Scientist: The target is a DUF6894 domain-containing protein from Hyphomicrobiales, possibly just one domain of it, and the binder is an antibody Fv with heavy (HC) and light (LC) chains.

The target sequence is: MPRYFLHIRDRDGFTEDAEGAEFEGLAQAVAAAIVGARDILAEQIEEGRPLDGDRIEICDEGGALVETVRFADIVEIKPSFRRY

The starting design is: VH: QVQLLESGGKLVKPGGSLRLSCAASGFTFSDYSMIWIRQAPGKGLEWISYISSDGDSTIYADSLMGRFTISRDNAKNSLYLQMNSLRTEDTAVYYCARRGYIYKGGGDVVIGFDHWGQGTLVTVSS VL: DIVMTQSPLSLPVTPGEPASISCRSSQSDRRRRYYTLFEWYLQKPGQSPQLLIYLTSDRHSGVPDRFSGSGSGTDFTLKISRVEAEDAGVYYCMQVFDMKYTFGGGTKVEIK

This is the structural model for those sequences.
């Protein structure tokens, strides 16, 4: 099972995810990052903190950035149907 | 339309073996991870096993103690569960399900078990 | 081992009234809020389970807006704003963490 690392970047700096977790694949890691971003966003709004550029960066075991979940983008997520 | 149909459930004696099948249609089977979930009579849902879309990765619930093997044949659009050393507590309706996903935010996102079969009943009794 | 505890076990509801179902995870790992997915399923009488809610609060396609999910950490809630006869069945929460899928014990919703 692939392992991904969900790092947080915000105005205060970089919060490293040192352990990571095993996921079904990138689609599950993205799902988890969306939920995590929503939780962080809810706390930041409650505390009056700005959303300037905050994001979760998803890295693989080699340290490559494979996806980014921006806090600004999760406010309205437009669904689309993918056909395979 | 997405369809999943389990088959192979029947009455077997304790210690016996049984192979379940799940026939998939209406989607590109080889693009989806698949899961077995069971439900003992009058009880809740219990996850059994997971297999990746290419079949290279498999995970099992710890309670199975190595008695079950999940497999797939993407050329036949079929998922399988080989059950060995069956016990009375394995009596259940067995469901196959696919792990769904949609495109959101520039990438694919998992959405859960979005399609389930109707189930096949396995009864383990002497 | 993670245990998902649902309450109540049984919930009789008058049509048109609200319903609320709680689910609590025994998982206390700090990593939980970044790696865990929560989903809700409904099994109507004589039917296979069906997906209702994913990502804690997102409704699956075709699920009416009277269903809403919420929660964070270890505590999650499914609400039905006005219960209809077709909502009868057993509701299950489910958590995915570290490639383990754990269902709650179920809540039976009965329409009086």
């Amino acid at each position: 099972m692939p392992r991904y690392f969900l790092h947080i970047r915000d105005r205060d700096g970089f919060t490293e995810d040192a352990e990571g977790a095993e996921f079904e694949g990138l689609a599950q890691a993205v799902a988890a990052a969306i939920v995590g971003a929503r939780d962080i966003l809810a706390e930041q709004i409650e505390e009056g903190r700005p959303l300037d550029g905050d994001r979760i960066e998803i890295c693989d075991e080699g340290g490559a950035l494979v996806e980014t979940v921006r806090f600004a983008d999760i406010v309205e997520i437009k669904p689309s149907f993918r056909r395979y | 339309q997405v369809q999943l149909l389990e088959s192979g459930g029947k009455l077997v004696k304790p210690g016996g073996s049984l192979r379940l099948s799940c026939a998939a249609s209406g989607f590109t089977f080889s693009d989806y991870s698949m899961i077995w979930i069971r439900q003992a009579p009058g009880k809740g849902l219990e996850w059994i096993s997971y297999i990746s879309s290419d079949g290279d990765s498999t995970i099992y619930a710890d309670s199975l103690m190595g008695r079950f093997t999940i497999s797939r044949d993407n050329a036949k659009n079929s998922l399988y569960l080989q059950m060995n050393s069956l016990r009375t507590e394995d009596t259940a309706v067995y469901y196959c399900a696919r792990r769904g996903y949609i495109y959101k935010g520039g990438g694919d996102v998992v959405i859960g078990f979005d399609h389930w079969g109707q189930g096949t009943l396995v009864t383990v009794s002497s | 081992d993670i245990v998902m505890t649902q309450s109540p076990l049984s919930l009789p509801v008058t049509p048109g009234e609200p319903a609320s179902i709680s689910c609590r995870s025994s998982q206390s790992d700090r990593r939980r809020r970044y790696y865990t997915l929560f989903e809700w399923y409904l099994q109507k009488p004589g039917q296979s389970p069906q997906l209702l809610i994913y990502l804690t609060s997102d409704r699956h396609s075709g699920v009416p807006d009277r269903f809403s999910g919420s929660g964070s950490g270890t505590d999650f809630t499914l609400k039905i704003s006005r219960v209809e006869a077709e909502d009868a069945g057993v509701y299950y929460c489910m958590q995915v963490f570290d490639m383990k899928y754990t269902f709650g014990g179920g809540t039976k919703v009965e329409i009086k």

Where does the antibody sit?

Colleague: It covers a target helix that includes Ala27, Ala31, Val35 and Arg38, along with Met1 and the acidic loop running from Asp17 to Glu24. Every structure here is predicted, and every binding verdict is calculated from those models, not measured. Numbering is sequential along each chain, not by an antibody scheme.

Scientist: What happens with leucine in place of HC Asp108, in CDR-H3?

Colleague: Predicted affinity decreases sharply. Asp108 forms a salt bridge with the target's Arg82, which uncharged leucine cannot do. The variant has no reliable pose, though, so I cannot say that this loss is the cause.

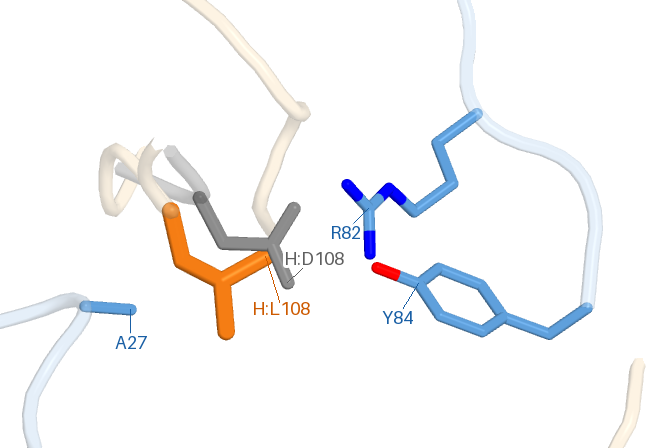
Leucine in place of HC Asp108, overlaid on the parent pose near target Ala27, Arg82 and Tyr84, with the old side chain gray, the new one orange and target residues blue. Dashes in these pictures mark polar contacts in a single prediction; the discussion ignores those that don't recur across predictions.

Scientist: And serine in place of LC Leu55, in CDR-L2?

Colleague: It is predicted to be very damaging. Leu55 rests against Ala31 and Val35 on the target helix. Small, polar serine probably leaves that greasy patch uncovered, although the model cannot place the variant with confidence.

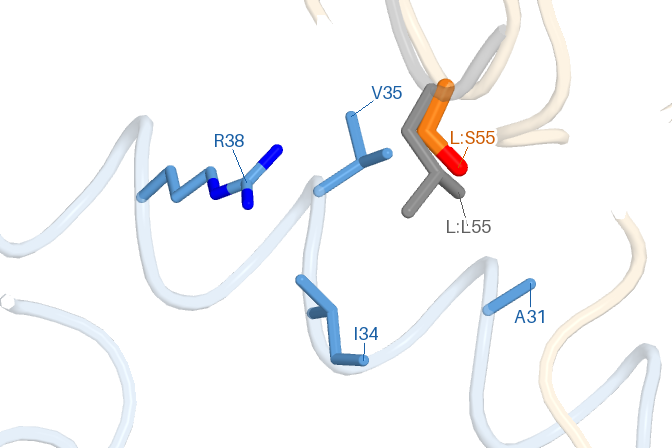
Serine in place of LC Leu55, overlaid on the parent pose near target Ala31, Ile34, Val35 and Arg38.

Scientist: How about phenylalanine in place of HC Tyr50, with arginine in place of HC Tyr101?

Colleague: The pair ranks far worse and yields no dependable pose. Tyr50, in CDR-H2, lies against the target's Met1 and Glu24, while Tyr101, in CDR-H3, has no consistent target contact. One mutation removes a hydroxyl and the other adds a charge, and their effects cannot be separated.

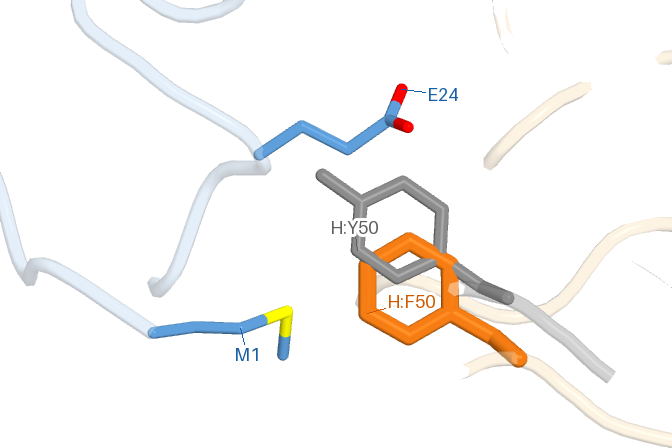
Phenylalanine in place of HC Tyr50, with target Met1 and Glu24.

Scientist: What about tryptophan in place of HC Tyr101, plus asparagine in place of LC Asp58?

Colleague: Together they are predicted to diminish binding greatly, with the docking left uncertain. Asp58, in CDR-L2, gives up the charge behind its salt bridge with the target's Arg38. The bulkier tryptophan might also disturb CDR-H3, so either could be responsible.

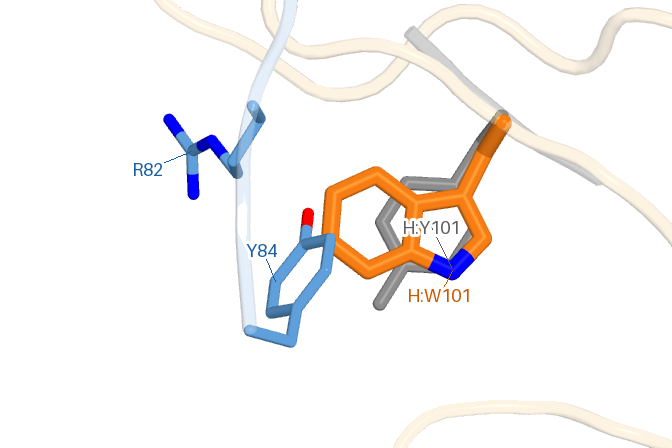
Tryptophan in place of HC Tyr101, overlaid on the parent pose near target Arg82 and Tyr84.

Scientist: How does asparagine in place of LC Asp98, in CDR-L3, fare?

Colleague: It is predicted to boost binding. Asp98 puts a negative charge close to the target's Glu22. Asparagine has a similar shape but no charge and only grazes Glu22, so the gain likely comes from relieving repulsion. This variant becomes the parent sequence.

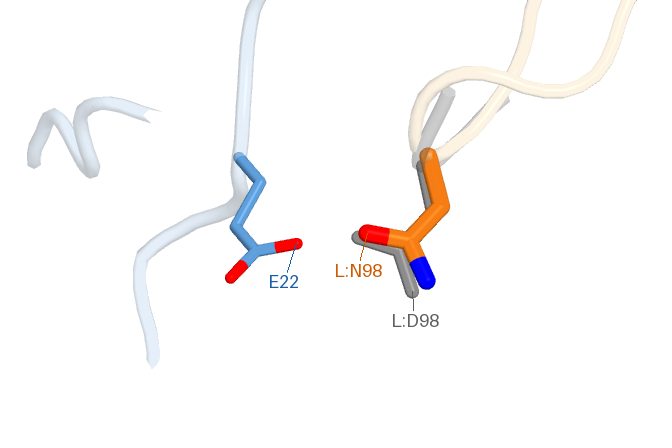
Asparagine in place of LC Asp98, with target Glu22.

Scientist: On that parent sequence, what does leucine in place of HC Asp108 do?

Colleague: It underperforms badly in silico, without a trustworthy pose. Here Asp108 only brushes the target's Ala27 and Val30, so the Arg82 salt bridge cannot be the whole story. The aspartate may help shape CDR-H3.

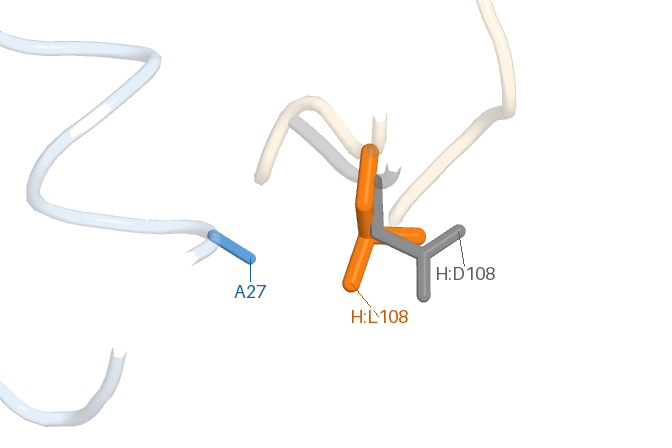
Leucine in place of HC Asp108, overlaid on the parent pose near target Ala27.

Scientist: And proline in place of HC Val110, also in CDR-H3?

Colleague: That trial ranks much worse. Val110 nestles against the target's Ala27 and Gln28 and makes a backbone-to-backbone hydrogen bond with Ala27. Proline lacks the amide hydrogen and restricts the backbone, so it plausibly disrupts this arrangement, though no credible pose emerges to confirm it.

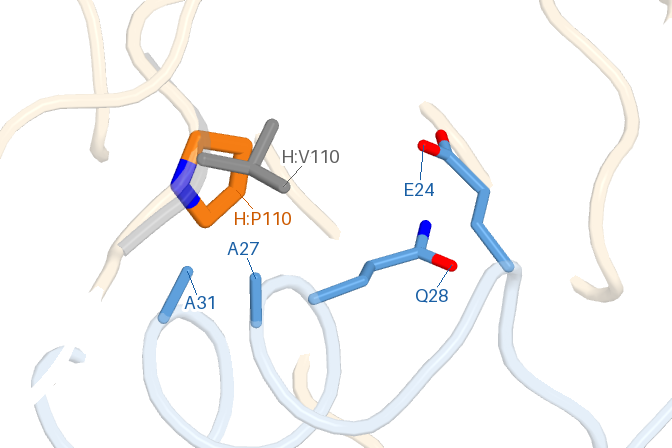
Proline in place of HC Val110, overlaid on the parent pose near target Glu24, Ala27, Gln28 and Ala31.

Scientist: What comes of phenylalanine in place of LC Tyr101, in CDR-L3?

Colleague: Predicted affinity decreases. The tyrosine hydrogen-bonds to the target's Glu24, whereas phenylalanine, lacking the hydroxyl, hardly reaches it. HC Tyr50 picks up a hydrogen bond to Glu24, but apparently that does not compensate.

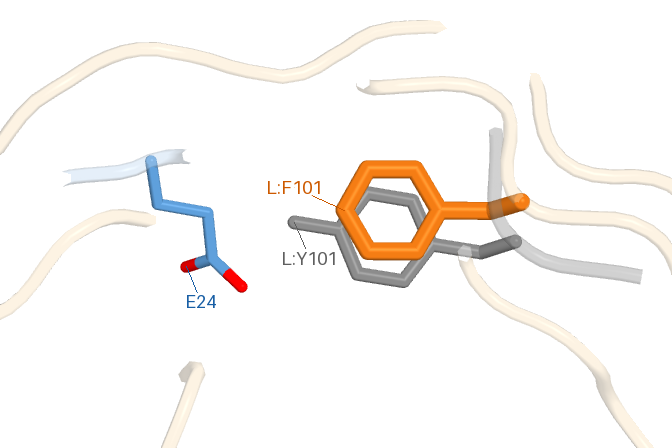
Phenylalanine in place of LC Tyr101, with target Glu24.

Scientist: What about tyrosine in place of HC Gly107, in CDR-H3?

Colleague: It is predicted to be advantageous. Glycine scarcely meets the target's Glu67, but tyrosine lies against Val30, Glu67, Val69, Asp73 and Ile77. It also hydrogen-bonds to Asp73 and to the backbone of Thr68 and Arg70. A large ring with a polar tip seems to suit this mixed surface, extending the interface onto a target strand. The parent sequence now includes Tyr107.

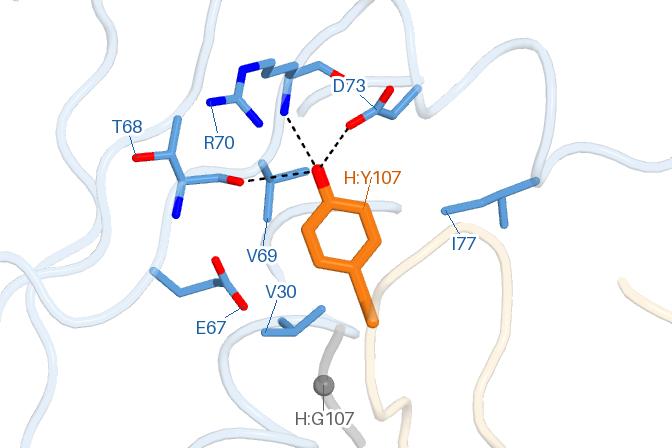
Tyrosine in place of HC Gly107, with target Val30, Glu67, Thr68, Val69, Arg70, Asp73 and Ile77.

Scientist: How do alanine in place of HC Val110 and phenylalanine in place of LC Tyr34 do together?

Colleague: They rank worse. Ala110 keeps the backbone bond to the target's Ala27 and the packing with Ala27 and Gln28. Phe34, in CDR-L1, stays against target Gly36 and adds Ile40. HC Tyr101 and Tyr107 gain packing too, so the contacts do not explain the decline.

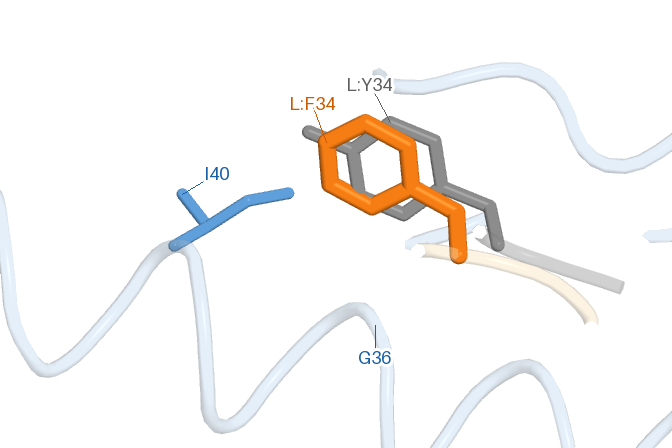
Phenylalanine in place of LC Tyr34, with target Gly36 and Ile40.

Scientist: And isoleucine in place of HC Arg99, with leucine in place of HC Asp108?

Colleague: This CDR-H3 pair is predicted to diminish binding. Arg99 packs against the target's Glu24 and forms a salt bridge with it, while isoleucine makes only glancing contact. Leu108 and HC Tyr101 settle against target Ala27, but LC Met99 loses its packing with Glu22. This trial cannot divide the cost between the mutations.

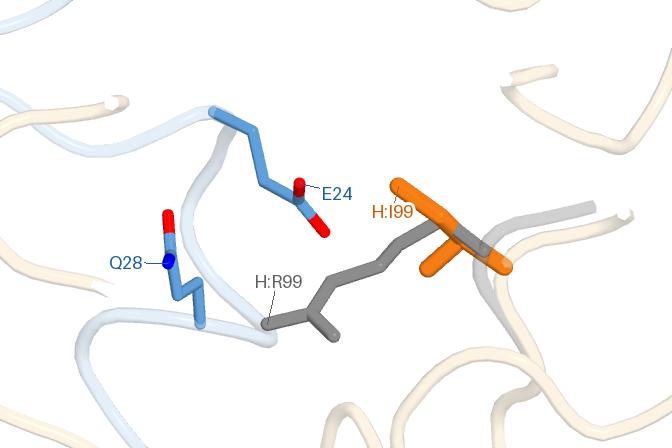
Isoleucine in place of HC Arg99, with target Glu24 and Gln28.

Scientist: What does leucine in place of HC Asp108 do alone, with Tyr107 beside it?

Colleague: Predicted affinity decreases steeply. Leucine, like the aspartate, only skims the target's Ala27, but the pose shifts. HC Tyr50 and Ser57 come away from target Met1, and HC Arg99 stops packing against Glu24. These distant losses fit the idea that Asp108 supports the binding geometry.

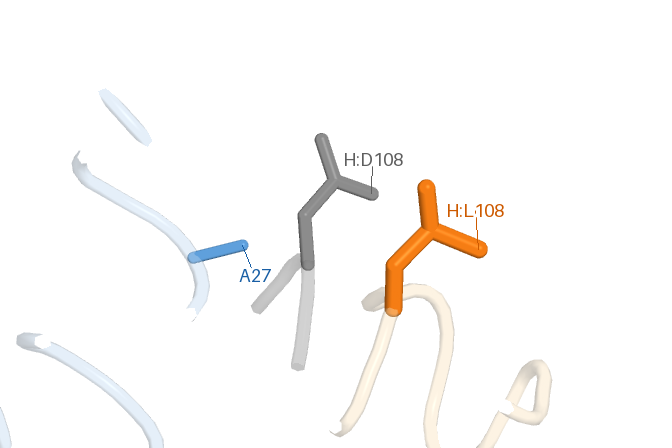
Leucine in place of HC Asp108, with target Ala27.

Scientist: What about isoleucine in place of HC Arg99, with leucine in place of HC Lys104?

Colleague: The combination outperforms the parent sequence in silico and replaces it. Ile99 gives up the salt bridge, and the target's Glu24 now hydrogen-bonds to HC Ser33, Tyr50 and Tyr101, while losing LC Tyr101. Further along CDR-H3, Lys104's packing and hydrogen bond with target Ile77 give way to Leu104's faint contact with Ile34 and Arg38. The rearranged hydroxyls may help, as may removing a positive charge near Arg38, but neither mutation is tested alone.

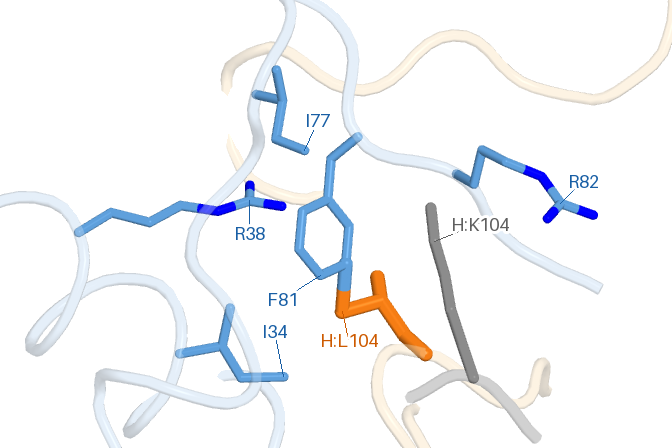
Leucine in place of HC Lys104, with target Ile34, Arg38, Ile77, Phe81 and Arg82.

Scientist: And alanine in place of HC Val110 by itself?

Colleague: It is predicted to be tolerated, with essentially no change, so valine stays. Alanine preserves the backbone bond and the packing at target Ala27 and Gln28. Elsewhere, HC Ile99 gains packing with Glu24 and LC Tyr35 loses it with Leu6. This casts suspicion on LC Phe34 in the earlier pair, although the parent sequence differs.

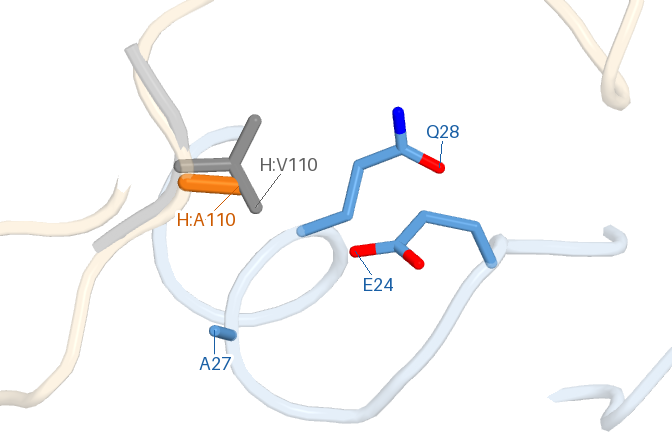
Alanine in place of HC Val110, with target Glu24, Ala27 and Gln28.

Scientist: How does leucine in place of LC Ser57, in CDR-L2, compare?

Colleague: It ranks about the same and is not carried forward. Either side chain only grazes the target's Arg38, so the extra hydrophobic bulk seems to find nothing useful to cover.

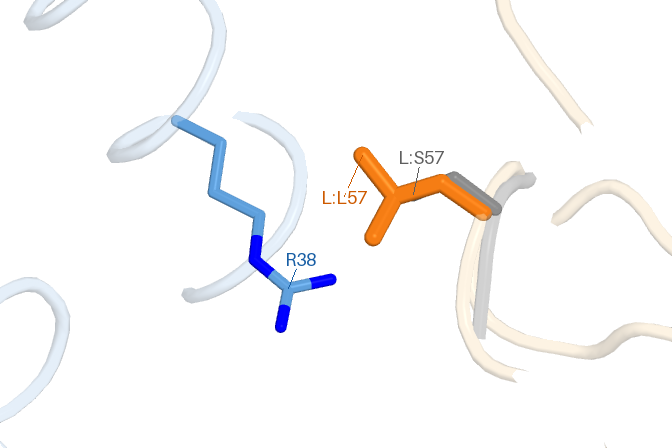
Leucine in place of LC Ser57, with target Arg38.

Scientist: What about lysine in place of LC Arg32, in CDR-L1?

Colleague: Predicted affinity is roughly unchanged, and arginine remains. Its salt bridge with the target's Glu19 dwindles to a light touch with lysine, and HC Val109 loses target Ile34. Meanwhile LC Tyr34 gains packing with Ile8 and LC Tyr35 bonds to the Gly20 backbone, which may offset the losses.

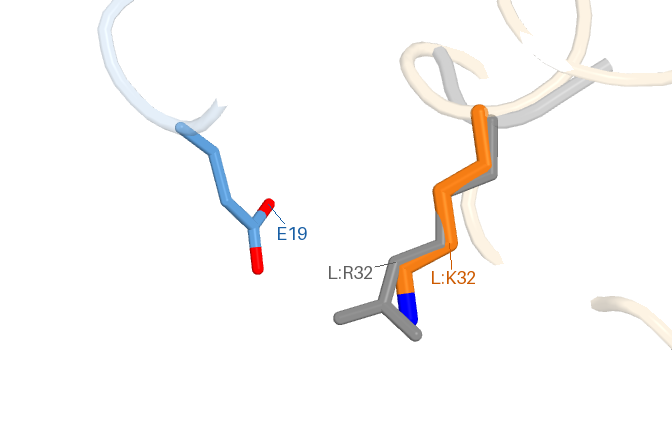
Lysine in place of LC Arg32, with target Glu19.

Scientist: And glycine in place of HC Ile111, in CDR-H3?

Colleague: It performs about level in silico, leaving the parent sequence as it is. Ile111 has no lasting target contact, and glycine just skirts the target's Arg82. HC Tyr107 and Val109 lose packing with Thr68 and Ile34, respectively, at no evident cost.

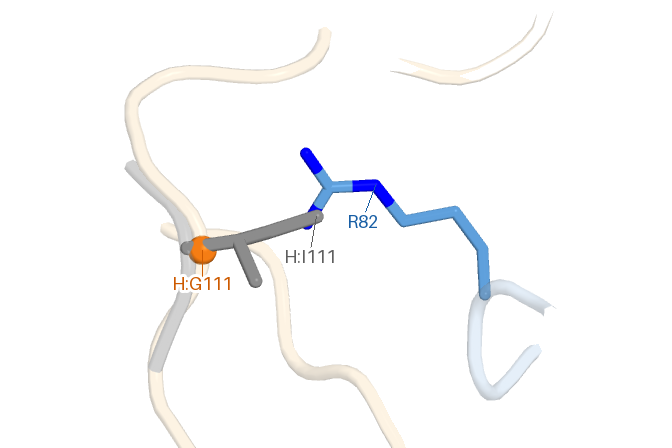
Glycine in place of HC Ile111, with target Arg82.

Scientist: Which design comes out best overall?

Colleague: The one combining LC Asn98 with HC Ile99, Leu104 and Tyr107. It ranks far better than the start, and its interface is predicted with confidence.

Its sequence is: VH: QVQLLESGGKLVKPGGSLRLSCAASGFTFSDYSMIWIRQAPGKGLEWISYISSDGDSTIYADSLMGRFTISRDNAKNSLYLQMNSLRTEDTAVYYCARIGYIYLGGYDVVIGFDHWGQGTLVTVSS VL: DIVMTQSPLSLPVTPGEPASISCRSSQSDRRRRYYTLFEWYLQKPGQSPQLLIYLTSDRHSGVPDRFSGSGSGTDFTLKISRVEAEDAGVYYCMQVFNMKYTFGGGTKVEIK

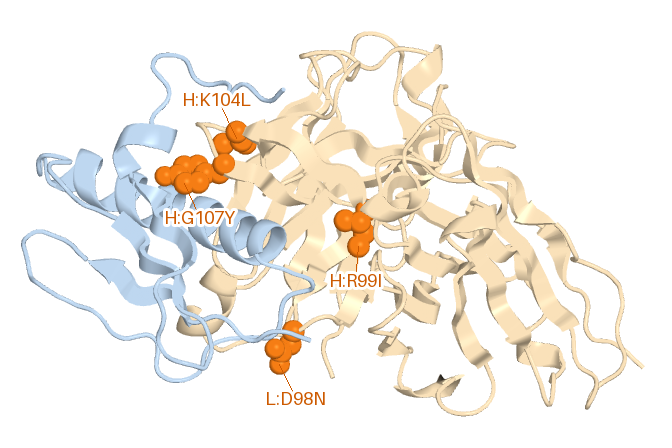
The whole final complex, with the target pale blue, the binder pale orange and side chains that differ from the start as orange spheres.

Scientist: So what does this target want from a binder?

Colleague: The predictions favor hydrophobic cover for the target helix around Ala31 and Val35, supplied by LC Leu37, LC Leu55 and HC Val109. HC position 110 takes valine or alanine, with its backbone bonded to Ala27. Tyrosine at HC position 107 adds packing and hydrogen bonds around the target's Glu67 to Asp73.

Along the target's acidic loop, the models favor neutral polar partners: LC Asn98 bonds to the Glu22 backbone, and hydroxyls from HC Ser33, Tyr50 and Tyr101 surround Glu24. LC Tyr35 and Met99 pack along that loop, while HC Tyr50, Ser57 and Ile59 cover Met1. Salt bridges join LC Arg32, Arg33 and Asp58 to target Glu19, Asp39 and Arg38, respectively, though the first seems dispensable.

The predictions argue against a negative charge beside target Glu22, serine at LC position 55, proline at HC position 110 and phenylalanine at LC position 101. They also consistently disfavor leucine in place of HC Asp108, even where that aspartate makes little contact with the target.